The surface this antibody Fv covers is formed by helices and neighbouring loops, where acidic side chains mix with lysines and small hydrophobic patches. It belongs to a xylose isomerase-like TIM barrel domain-containing protein from Gammaproteobacteria. Every structure and binding effect described here comes from computation, and none has been measured.

Target sequence: MPEPHRRLDQSRPGRYPRRGRGDREYGGPGHQPGWRFEHLAEIIEQVDDKSRVGVCIDTCHAFAAGYDLRTPEACTATLDEFGKVVGFDYLRGMHLNDAKSEFASRVDRHHSLGRGNIGLDAFTTIMRDPRIDEIPLVLETIEPEIWAEEIAWLRAQAANE

Starting design: VH: QVQLQESGPGLVKPSETLSLTCTVSGYSSSSVYFDGWIRQPPGKGLEWIGSIYNRRRTYYNPSLKTRVTISVDTSKNQFSLKLSSVTAADTAVYYCARDGYVSRRKGRRRIDAFAIWGQGTMVTVSS VL: QSALTQPPSASGSPGQSVTISCTGTSSDIGFHNRVSWYQQHPGKAPKLMIYEVSYRPSGVPDRFSGSKSGNTASLTVSGLQAEDEADYYCSSLGLQGRDVFGGGTKLTVL

Co-folded model of the target and the binder:
């Protein structure tokens, strides 16, 4: 059976914005682990029509690239740095993956939520951040038999706001 | 509530380095800060010099980037400005400032605007 | 160096409304909402009046309002009072953490 990308509906009230045809996204799946937010900003600066470009942040890729997520404070600092360097107006989606790989390892290996080196506090923090409201959140975790549990848990974190 | 206070020499000689410190006092439970330096020449407008995010990442006005350094001393709850090779054009009131917060149901959200300002300190560049 | 254009002056009589404009590019103003307004009385530090285009910090009267259309942000001061006489600066937070201030507008209450 094909393994679909899991698309988590936002647990908080709101609508996901639709992307127009021809929009360009950077920082999506396959993003190199050694990247920095400044690199995304540099790409966006080169685009004439800013309304047609956006970024997607994968938690495992960011962790491997050296953005700490392992505590609520570290996760908030990483999101705040993204907001300062790029800005949430450019954020079009997030991929929520834990990591088998180590912090700043530059190795992109996904794990199920709470079973990797990032831990659950990151995902609670993300689900409760209003700046991420209205964007698609997608799981690419590696254990299909627990995807329903992962989605239910994420929705519960948002509801406890 | 957070308070900011600039300190440093009010007179600096041309070609030397202007060095200022912003001391932070009051409420300090947050571990994430976005702090900046802004200057205002006499009778003129505000000019952003640079900012420091989360005590590690710096962002500088491109027009000043080659001469400016912003740093943090977390043990003293201070952040500092160094501006090298100064001229009379660097005569200004220098302000330190910090991003604000707004209340949420379960806490506070940082905003991308300077809500907390020091009172400013005049620095004159003269022989 | 200012990338944001403001009129150098504006004026109104007590009780009237005045609007101050701030024009930039799509990357400064048009695309994003990281636009702020500051009030500065002579000899004082700036005070944040508006953030994110239209929101007021606690303690700022609702006669101060903000909006934008296209690449122009606007600050409207209604019900002018003598204490509103001050300099007003817009600002924008761009990519790579770069803040930019407008050149400032001196508001006179006649």
């Amino acid at each position: 059976m094909p393994e679909p990308h899991r698309r988590l509906d936002q647990s908080r009230p709101g609508r996901y914005p639709r992307r127009g045809r021809g929009d360009r996204e950077y920082g999506g799946p396959g993003h190199q682990p050694g990247w920095r937010f400044e690199h995304l900003a540099e790409i966006i600066e080169q685009v004439d029509d800013k309304s047609r470009v956006g970024v997607c942040i994968d938690t495992c890729h960011a962790f491997a690239a050296g953005y700490d997520l392992r505590t609520p404070e570290a996760c908030t600092a990483t999101l705040d740095e993204f907001g300062k360097v790029v800005g949430f107006d450019y954020l079009r989606g997030m991929h929520l993956n834990d990591a088998k790989s180590e912090f700043a390892s530059r190795v992109d290996r996904h794990h199920s939520l709470g079973r990797g080196n990032i831990g659950l506090d990151a995902f609670t923090t993300i689900m409760r951040d209003p700046r991420i409201d209205e964007i698609p959140l997608v799981l690419e975790t590696i254990e299909p038999e627990i995807w329903a549990e992962e989605i239910a848990w994420l929705r519960a974190q948002a509801a406890n706001e | 509530q957070v308070q900011l206070q600039e300190s440093g020499p009010g007179l600096v000689k041309p070609s030397e380095t202007l060095s200022l410190t912003c001391t932070v006092s009051g409420y300090s439970s947050s571990s994430v800060y976005f702090d900046g330096w802004i200057r205002q020449p006499p009778g003129k407008g505000l000019e952003w010099i640079g900012s420091i995010y989360n005590r590690r990442r710096t962002y500088y006005n491109p027009s000043l980037k080659t001469r400016v350094t912003i740093s943090v001393d977390t043990s003293k709850n201070q952040f500092s400005l160094k501006l090298s090779s100064v001229t009379a054009a660097d005569t200004a009131v220098y302000y330190c400032a910090r991003d604000g917060y707004v209340s949420r149901r379960k806490g506070r959200r940082r905003i991308d605007a300077f809500a907390i300002w020091g009172q400013g300190t005049m620095v004159t560049v003269s022989s | 160096q200012s990338a944001l254009t403001q009129p150098p002056s504006a004026s109104g009589s007590p009780g009237q409304s005045v609007t101050i404009s701030c024009t930039g590019t799509s990357s400064d103003i048009g695309f994003h909402n990281r636009v702020s307004w500051y009030q500065q009385h002579p000899g004082k530090a700036p005070k944040l009046m508006i953030y994110e285009v239209s929101y007021r910090p606690s303690g700022v009267p609702d006669r101060f309002s903000g909006s934008k259309s296209g690449n122009t942000a606007s600050l409207t001061v209604s019900g002018l009072q003598a204490e509103d006489e001050a300099d007003y600066y817009c600002s924008s937070l761009g990519l790579q953490g770069r803040d930019v201030f407008g050149g400032g507008t001196k508001l006179t209450v006649l």

Binder residues carry H: or L: for the heavy or light chain, numbered sequentially along each, and target residues have no prefix.

The first variant pairs H:S31N with L:S27W. The serine in CDR-H1 only grazes E73, while the one in CDR-L1 rests against K50. The pair underperforms in silico. The tryptophan reaches E45 as well as K50, but the asparagine finds no stable partner, and H:Y53 loses its hold on A77 and D80 as nearby contacts rearrange. That loss may outweigh the added packing, though neither swap can be blamed individually.

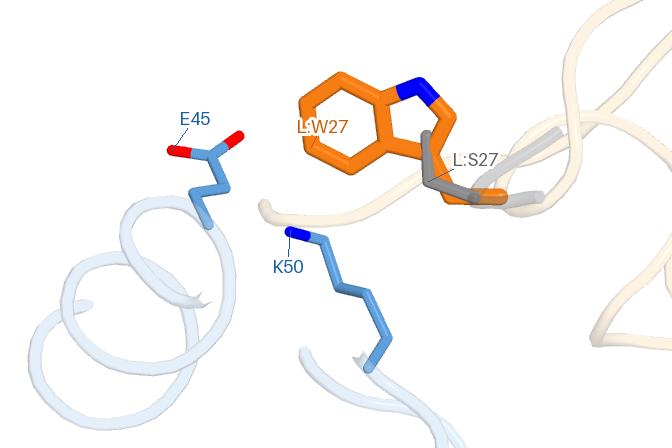
L:S27W beside E45 and K50, with the old side chain in gray, the new one in orange and target residues in blue. Dashes in these pictures mark polar contacts in a single prediction; a bond that most other predictions lack is treated as absent in the text.

H:S103D changes a CDR-H3 serine that has no steady contact with the target. The predicted effect is negative. The aspartate has no partner either, so the contacts leave this result unexplained.

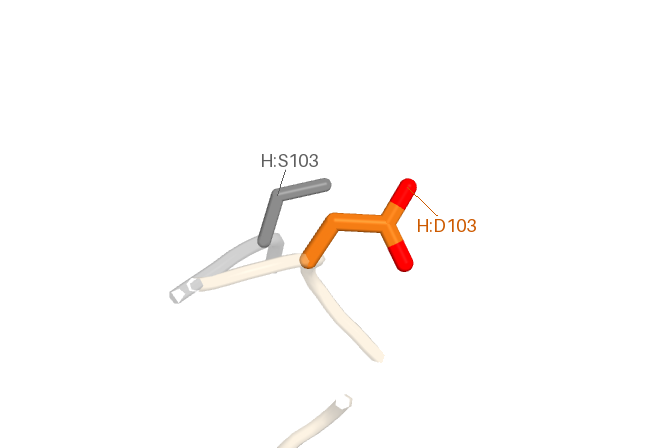
H:S103D, with no target residue near enough to draw.

L:Q96G and L:G97A change neighbours in CDR-L3. The glutamine lies against A41 and hydrogen-bonds to E45, and the two residues make backbone hydrogen bonds to V85 and K84, respectively. This variant comes out ahead in the prediction and becomes the working design. L:G96 keeps the bond to V85, and L:A97 gives up the bond to K84 but packs against V85. New hydrogen bonds join H:Y59 to E81 and L:R34 to the K84 backbone. The loop may seat better with its glycine moved along by one position, but the swaps share the credit.

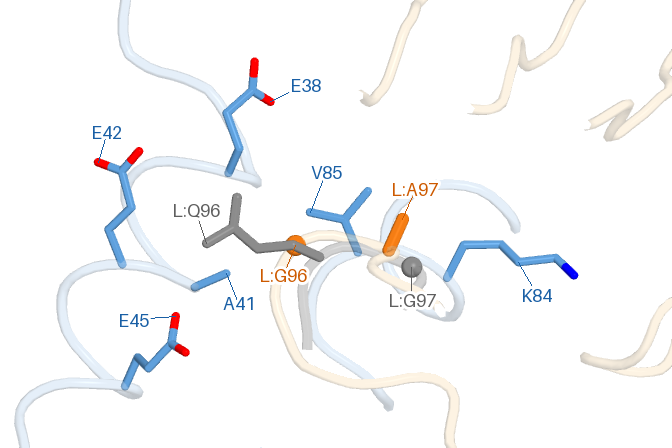
L:Q96G and L:G97A among E38, A41, E42, E45, K84 and V85.

In CDR-L1, L:H32R replaces a histidine that just brushes D89. The swap is expected to enhance affinity and is carried forward. The arginine forms a salt bridge with D89, hydrogen-bonds to the V86 backbone and lies against Y90, while L:R34 also gains a bond to V86. A long, positively charged side chain probably suits this site because it can reach both a carboxylate and a backbone carbonyl.

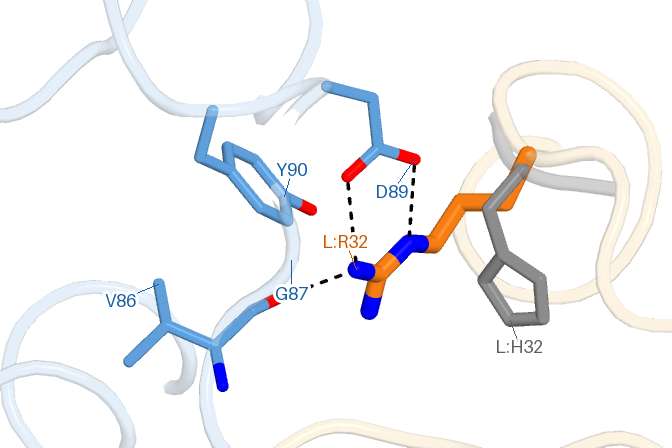
L:H32R with V86, G87, D89 and Y90.

H:D99W comes together with L:L95N. The CDR-H3 aspartate forms a salt bridge with K84, and the CDR-L3 leucine nestles among A41, I44, E45, K50, V86 and Y90. By the model, this variant is far less likely to bind. No reliable pose emerges. Losing a charge pair or putting a polar amide into a largely hydrophobic patch could each be responsible.

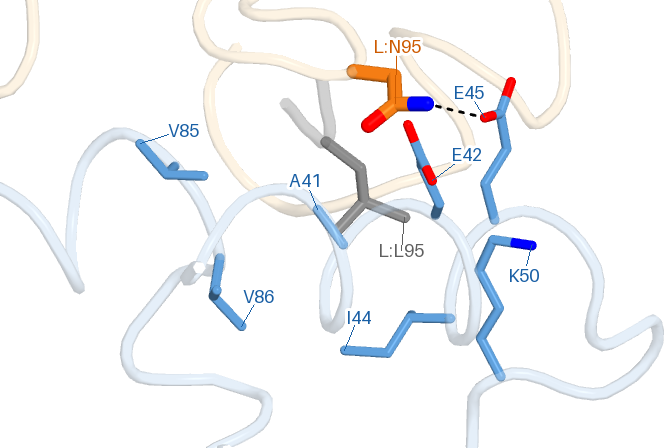
L:L95N with A41, E42, I44, E45, K50, V85 and V86.

H:V102P alters a CDR-H3 valine with no lasting target contact. The prediction is essentially unchanged, and the valine stays. Proline also makes no steady contact, although H:R56 picks up a hydrogen bond to the G66 backbone. The loop appears to tolerate a stiffer residue here.

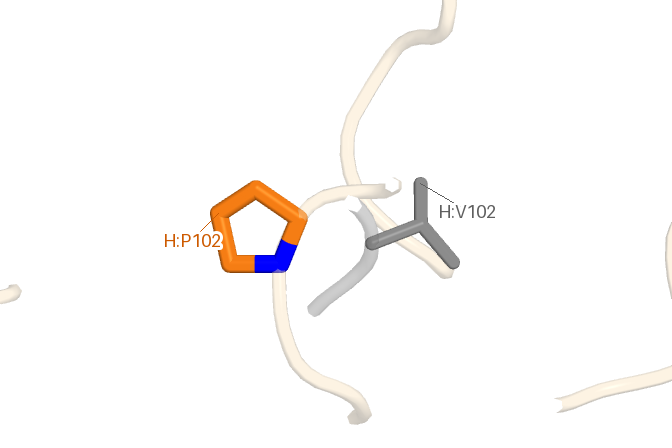
H:V102P, with the old binder laid onto the new pose and no target residue close enough to show.

The next variant combines H:D112G and L:A97S. The CDR-H3 aspartate lightly touches G83 and K84, and the alanine packs against K84 and V85. The predicted effect is strongly negative, with no trustworthy pose to inspect. Glycine may loosen CDR-H3 and removes a negative charge near K84, while serine brings a hydroxyl to a nonpolar contact. Either could do the damage.

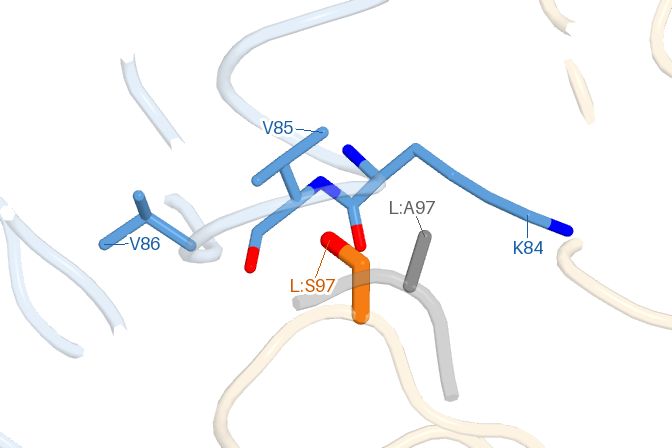
L:A97S near K84, V85 and V86, with the variant laid onto the earlier design's pose.

H:D99S changes only the aspartate that pairs with K84. It falls far behind in the prediction, and the model cannot place the binder with confidence. Serine is small and polar but uncharged, so crowding is an unlikely cause. Together with the earlier tryptophan variant, this suggests that the carboxylate facing K84 is what matters.

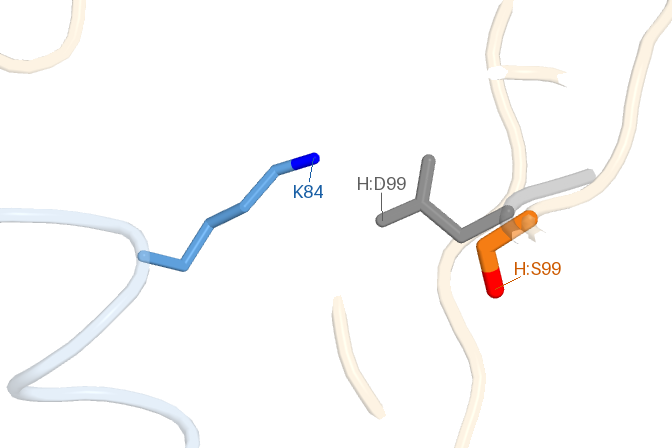
H:D99S and K84, with the variant superposed on the earlier design's pose.

H:Y53S, H:Y59H, L:S27Y and L:R32T arrive together. In CDR-H2, H:Y53 hydrogen-bonds to D80 and the A77 backbone, while H:Y59 bonds to E81 and packs against E38 and V85. L:S27 touches K50, and L:R32 engages V86, D89 and Y90. The set is expected to reduce affinity sharply and yields no dependable pose. Shorter side chains probably cannot maintain the tyrosine and arginine contacts, but the individual costs are unknown.

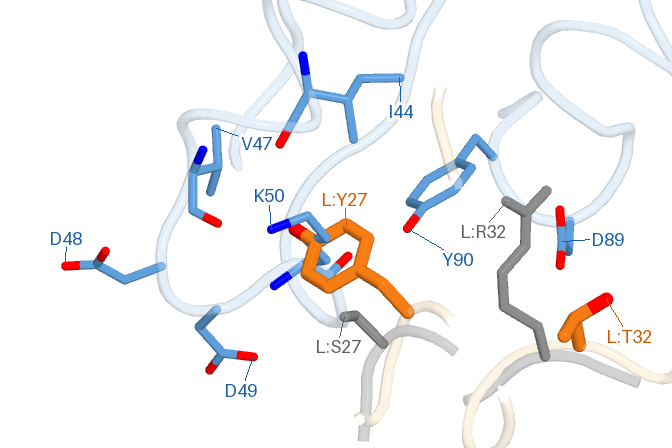
L:S27Y and L:R32T with I44, V47, D48, D49, K50, D89 and Y90, the variant laid onto the earlier design's pose.

Another variant makes H:F34R, H:R57Q, L:R34Q and L:A97G. H:F34 lies against K84, and H:R57 pairs with E81 and bonds to Y67, though it sits near the like-charged R36. L:R34 hydrogen-bonds to the backbone of G83, K84 and V86, and L:A97 packs against K84 and V85. The combination underperforms badly in silico, leaving no credible pose. Plausible causes include the positive charge introduced beside K84 and the loss of the arginines' polar contacts.

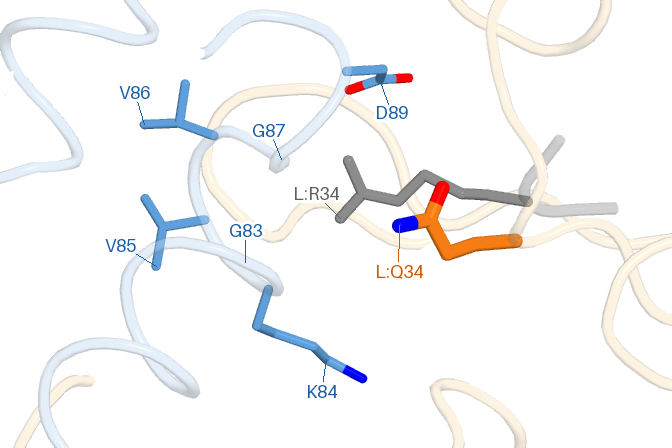
L:R34Q with G83, K84, V85, V86, G87 and D89, the variant superposed on the earlier design's pose.

L:F31A trims a CDR-L1 ring that rests on S51, D89 and Y90. The variant comes out about level in the prediction and is not adopted. Alanine keeps only a faint contact with D89, so the ring's packing seems to contribute little.

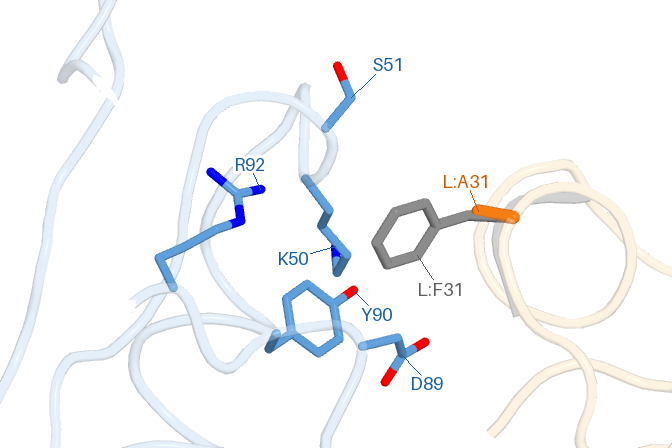
L:F31A with K50, S51, D89, Y90 and R92.

The same L:F31A swap is then joined by H:K106G, which removes a CDR-H3 lysine paired with E161. The predicted effect is neutral, and the working design stands. Both small replacements barely reach their former partners, E161 and D89. The salt bridge may be worth little because E161 ends the target sequence and is probably mobile.

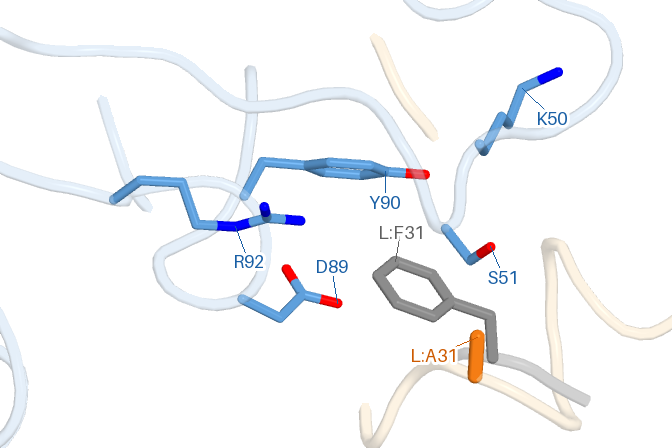
L:F31A, from the variant that includes H:K106G, near K50, S51, D89, Y90 and R92.

H:S29V, H:S103D, L:F31A and L:D99E are tried as a group. Only the phenylalanine has steady target contacts, with S51, D89 and Y90. This variant outperforms the working design in silico, and all four swaps are kept. The alanine skims D89, the other new residues make no stable contact, and L:L95 no longer touches K50. These contacts do not explain the gain. Since H:S103D alone was unfavorable in the starting design, its effect may depend on context or be offset by the other swaps.

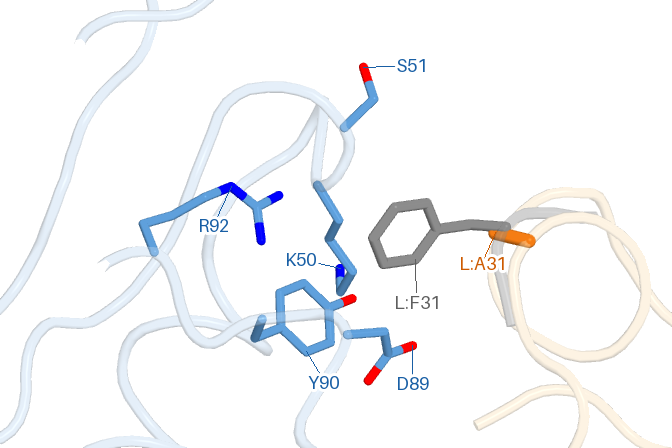
L:F31A, from the four-swap variant, beside K50, S51, D89, Y90 and R92.

H:N54L and L:R34Y replace a CDR-H2 asparagine with no steady partner and the arginine bonded to the backbone of G83, K84 and V86. The model rates this variant much less likely to bind. The pose shifts, with leucine packing against A77 and tyrosine only grazing G83, G87 and F88. Tyrosine cannot reproduce arginine's array of hydrogen-bond donors, a likely cause, although the leucine may contribute.

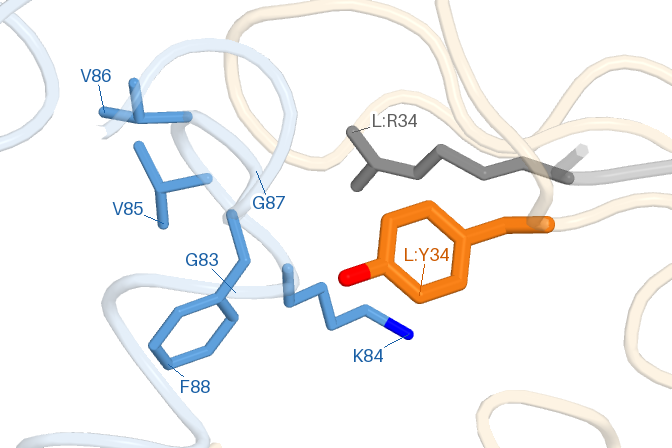
L:R34Y with G83, K84, V85, V86, G87 and F88.

H:S31G removes a serine side chain that now has no steady target contact. Expected affinity is about the same, so serine remains. Glycine makes no stable contact either, consistent with a position outside the core interface.

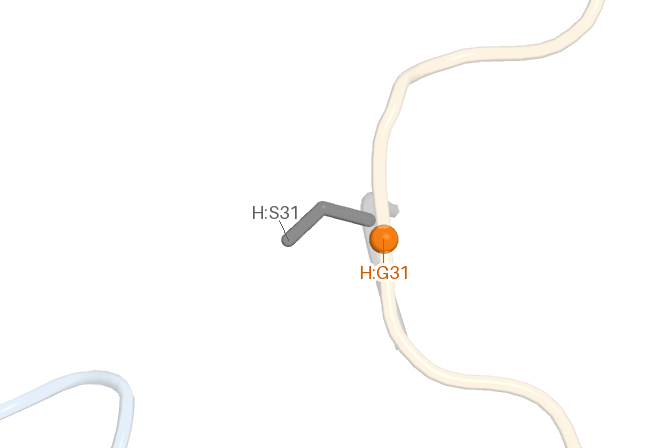
H:S31G, with no target residue within drawing range.

The best design overall carries H:S29V, H:S103D, L:F31A, L:H32R, L:Q96G, L:G97A and L:D99E. It comes out far ahead of the starting design in the prediction, with a confidently modelled interface.

Final design: VH: QVQLQESGPGLVKPSETLSLTCTVSGYSVSSVYFDGWIRQPPGKGLEWIGSIYNRRRTYYNPSLKTRVTISVDTSKNQFSLKLSSVTAADTAVYYCARDGYVDRRKGRRRIDAFAIWGQGTMVTVSS VL: QSALTQPPSASGSPGQSVTISCTGTSSDIGARNRVSWYQQHPGKAPKLMIYEVSYRPSGVPDRFSGSKSGNTASLTVSGLQAEDEADYYCSSLGLGAREVFGGGTKLTVL

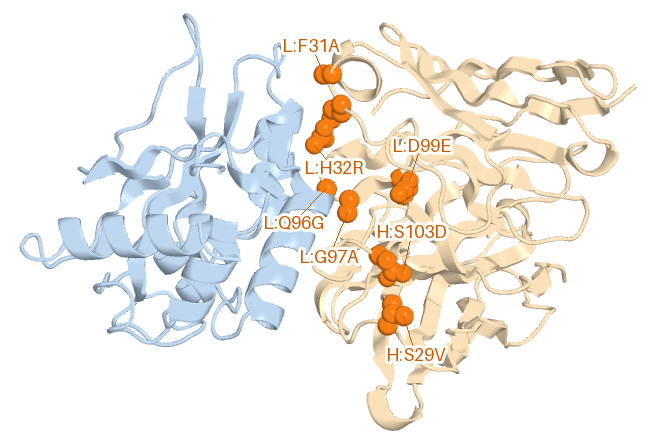
The whole final complex, with the target in pale blue, the binder in pale orange and side chains that differ from the start as orange spheres.

The predictions favor a binder centred on the target stretch from D80 to Y90. The clearest evidence, from single swaps, supports an aspartate at H:99 facing K84 and an arginine at L:32 reaching D89 and the V86 backbone. Combined swaps also support arginine at L:34 for the backbone of G83, K84 and V86, leucine at L:95 for the patch around I44, V86 and Y90, and glycine followed by alanine at L:96 and L:97 against V85. On similarly shared evidence, the model prefers to retain H:F34 and H:D112 beside K84, and H:Y53, H:R57 and H:Y59 around E81.

The ring at L:31, the lysine at H:106 and the side chains at H:31 and H:102 appear to leave room for change. The predictions argue against neutralizing the partner of K84, replacing the CDR-L1 arginines, making the CDR-L3 packing residues polar, or assuming that a bulkier residue with more contacts will bind better.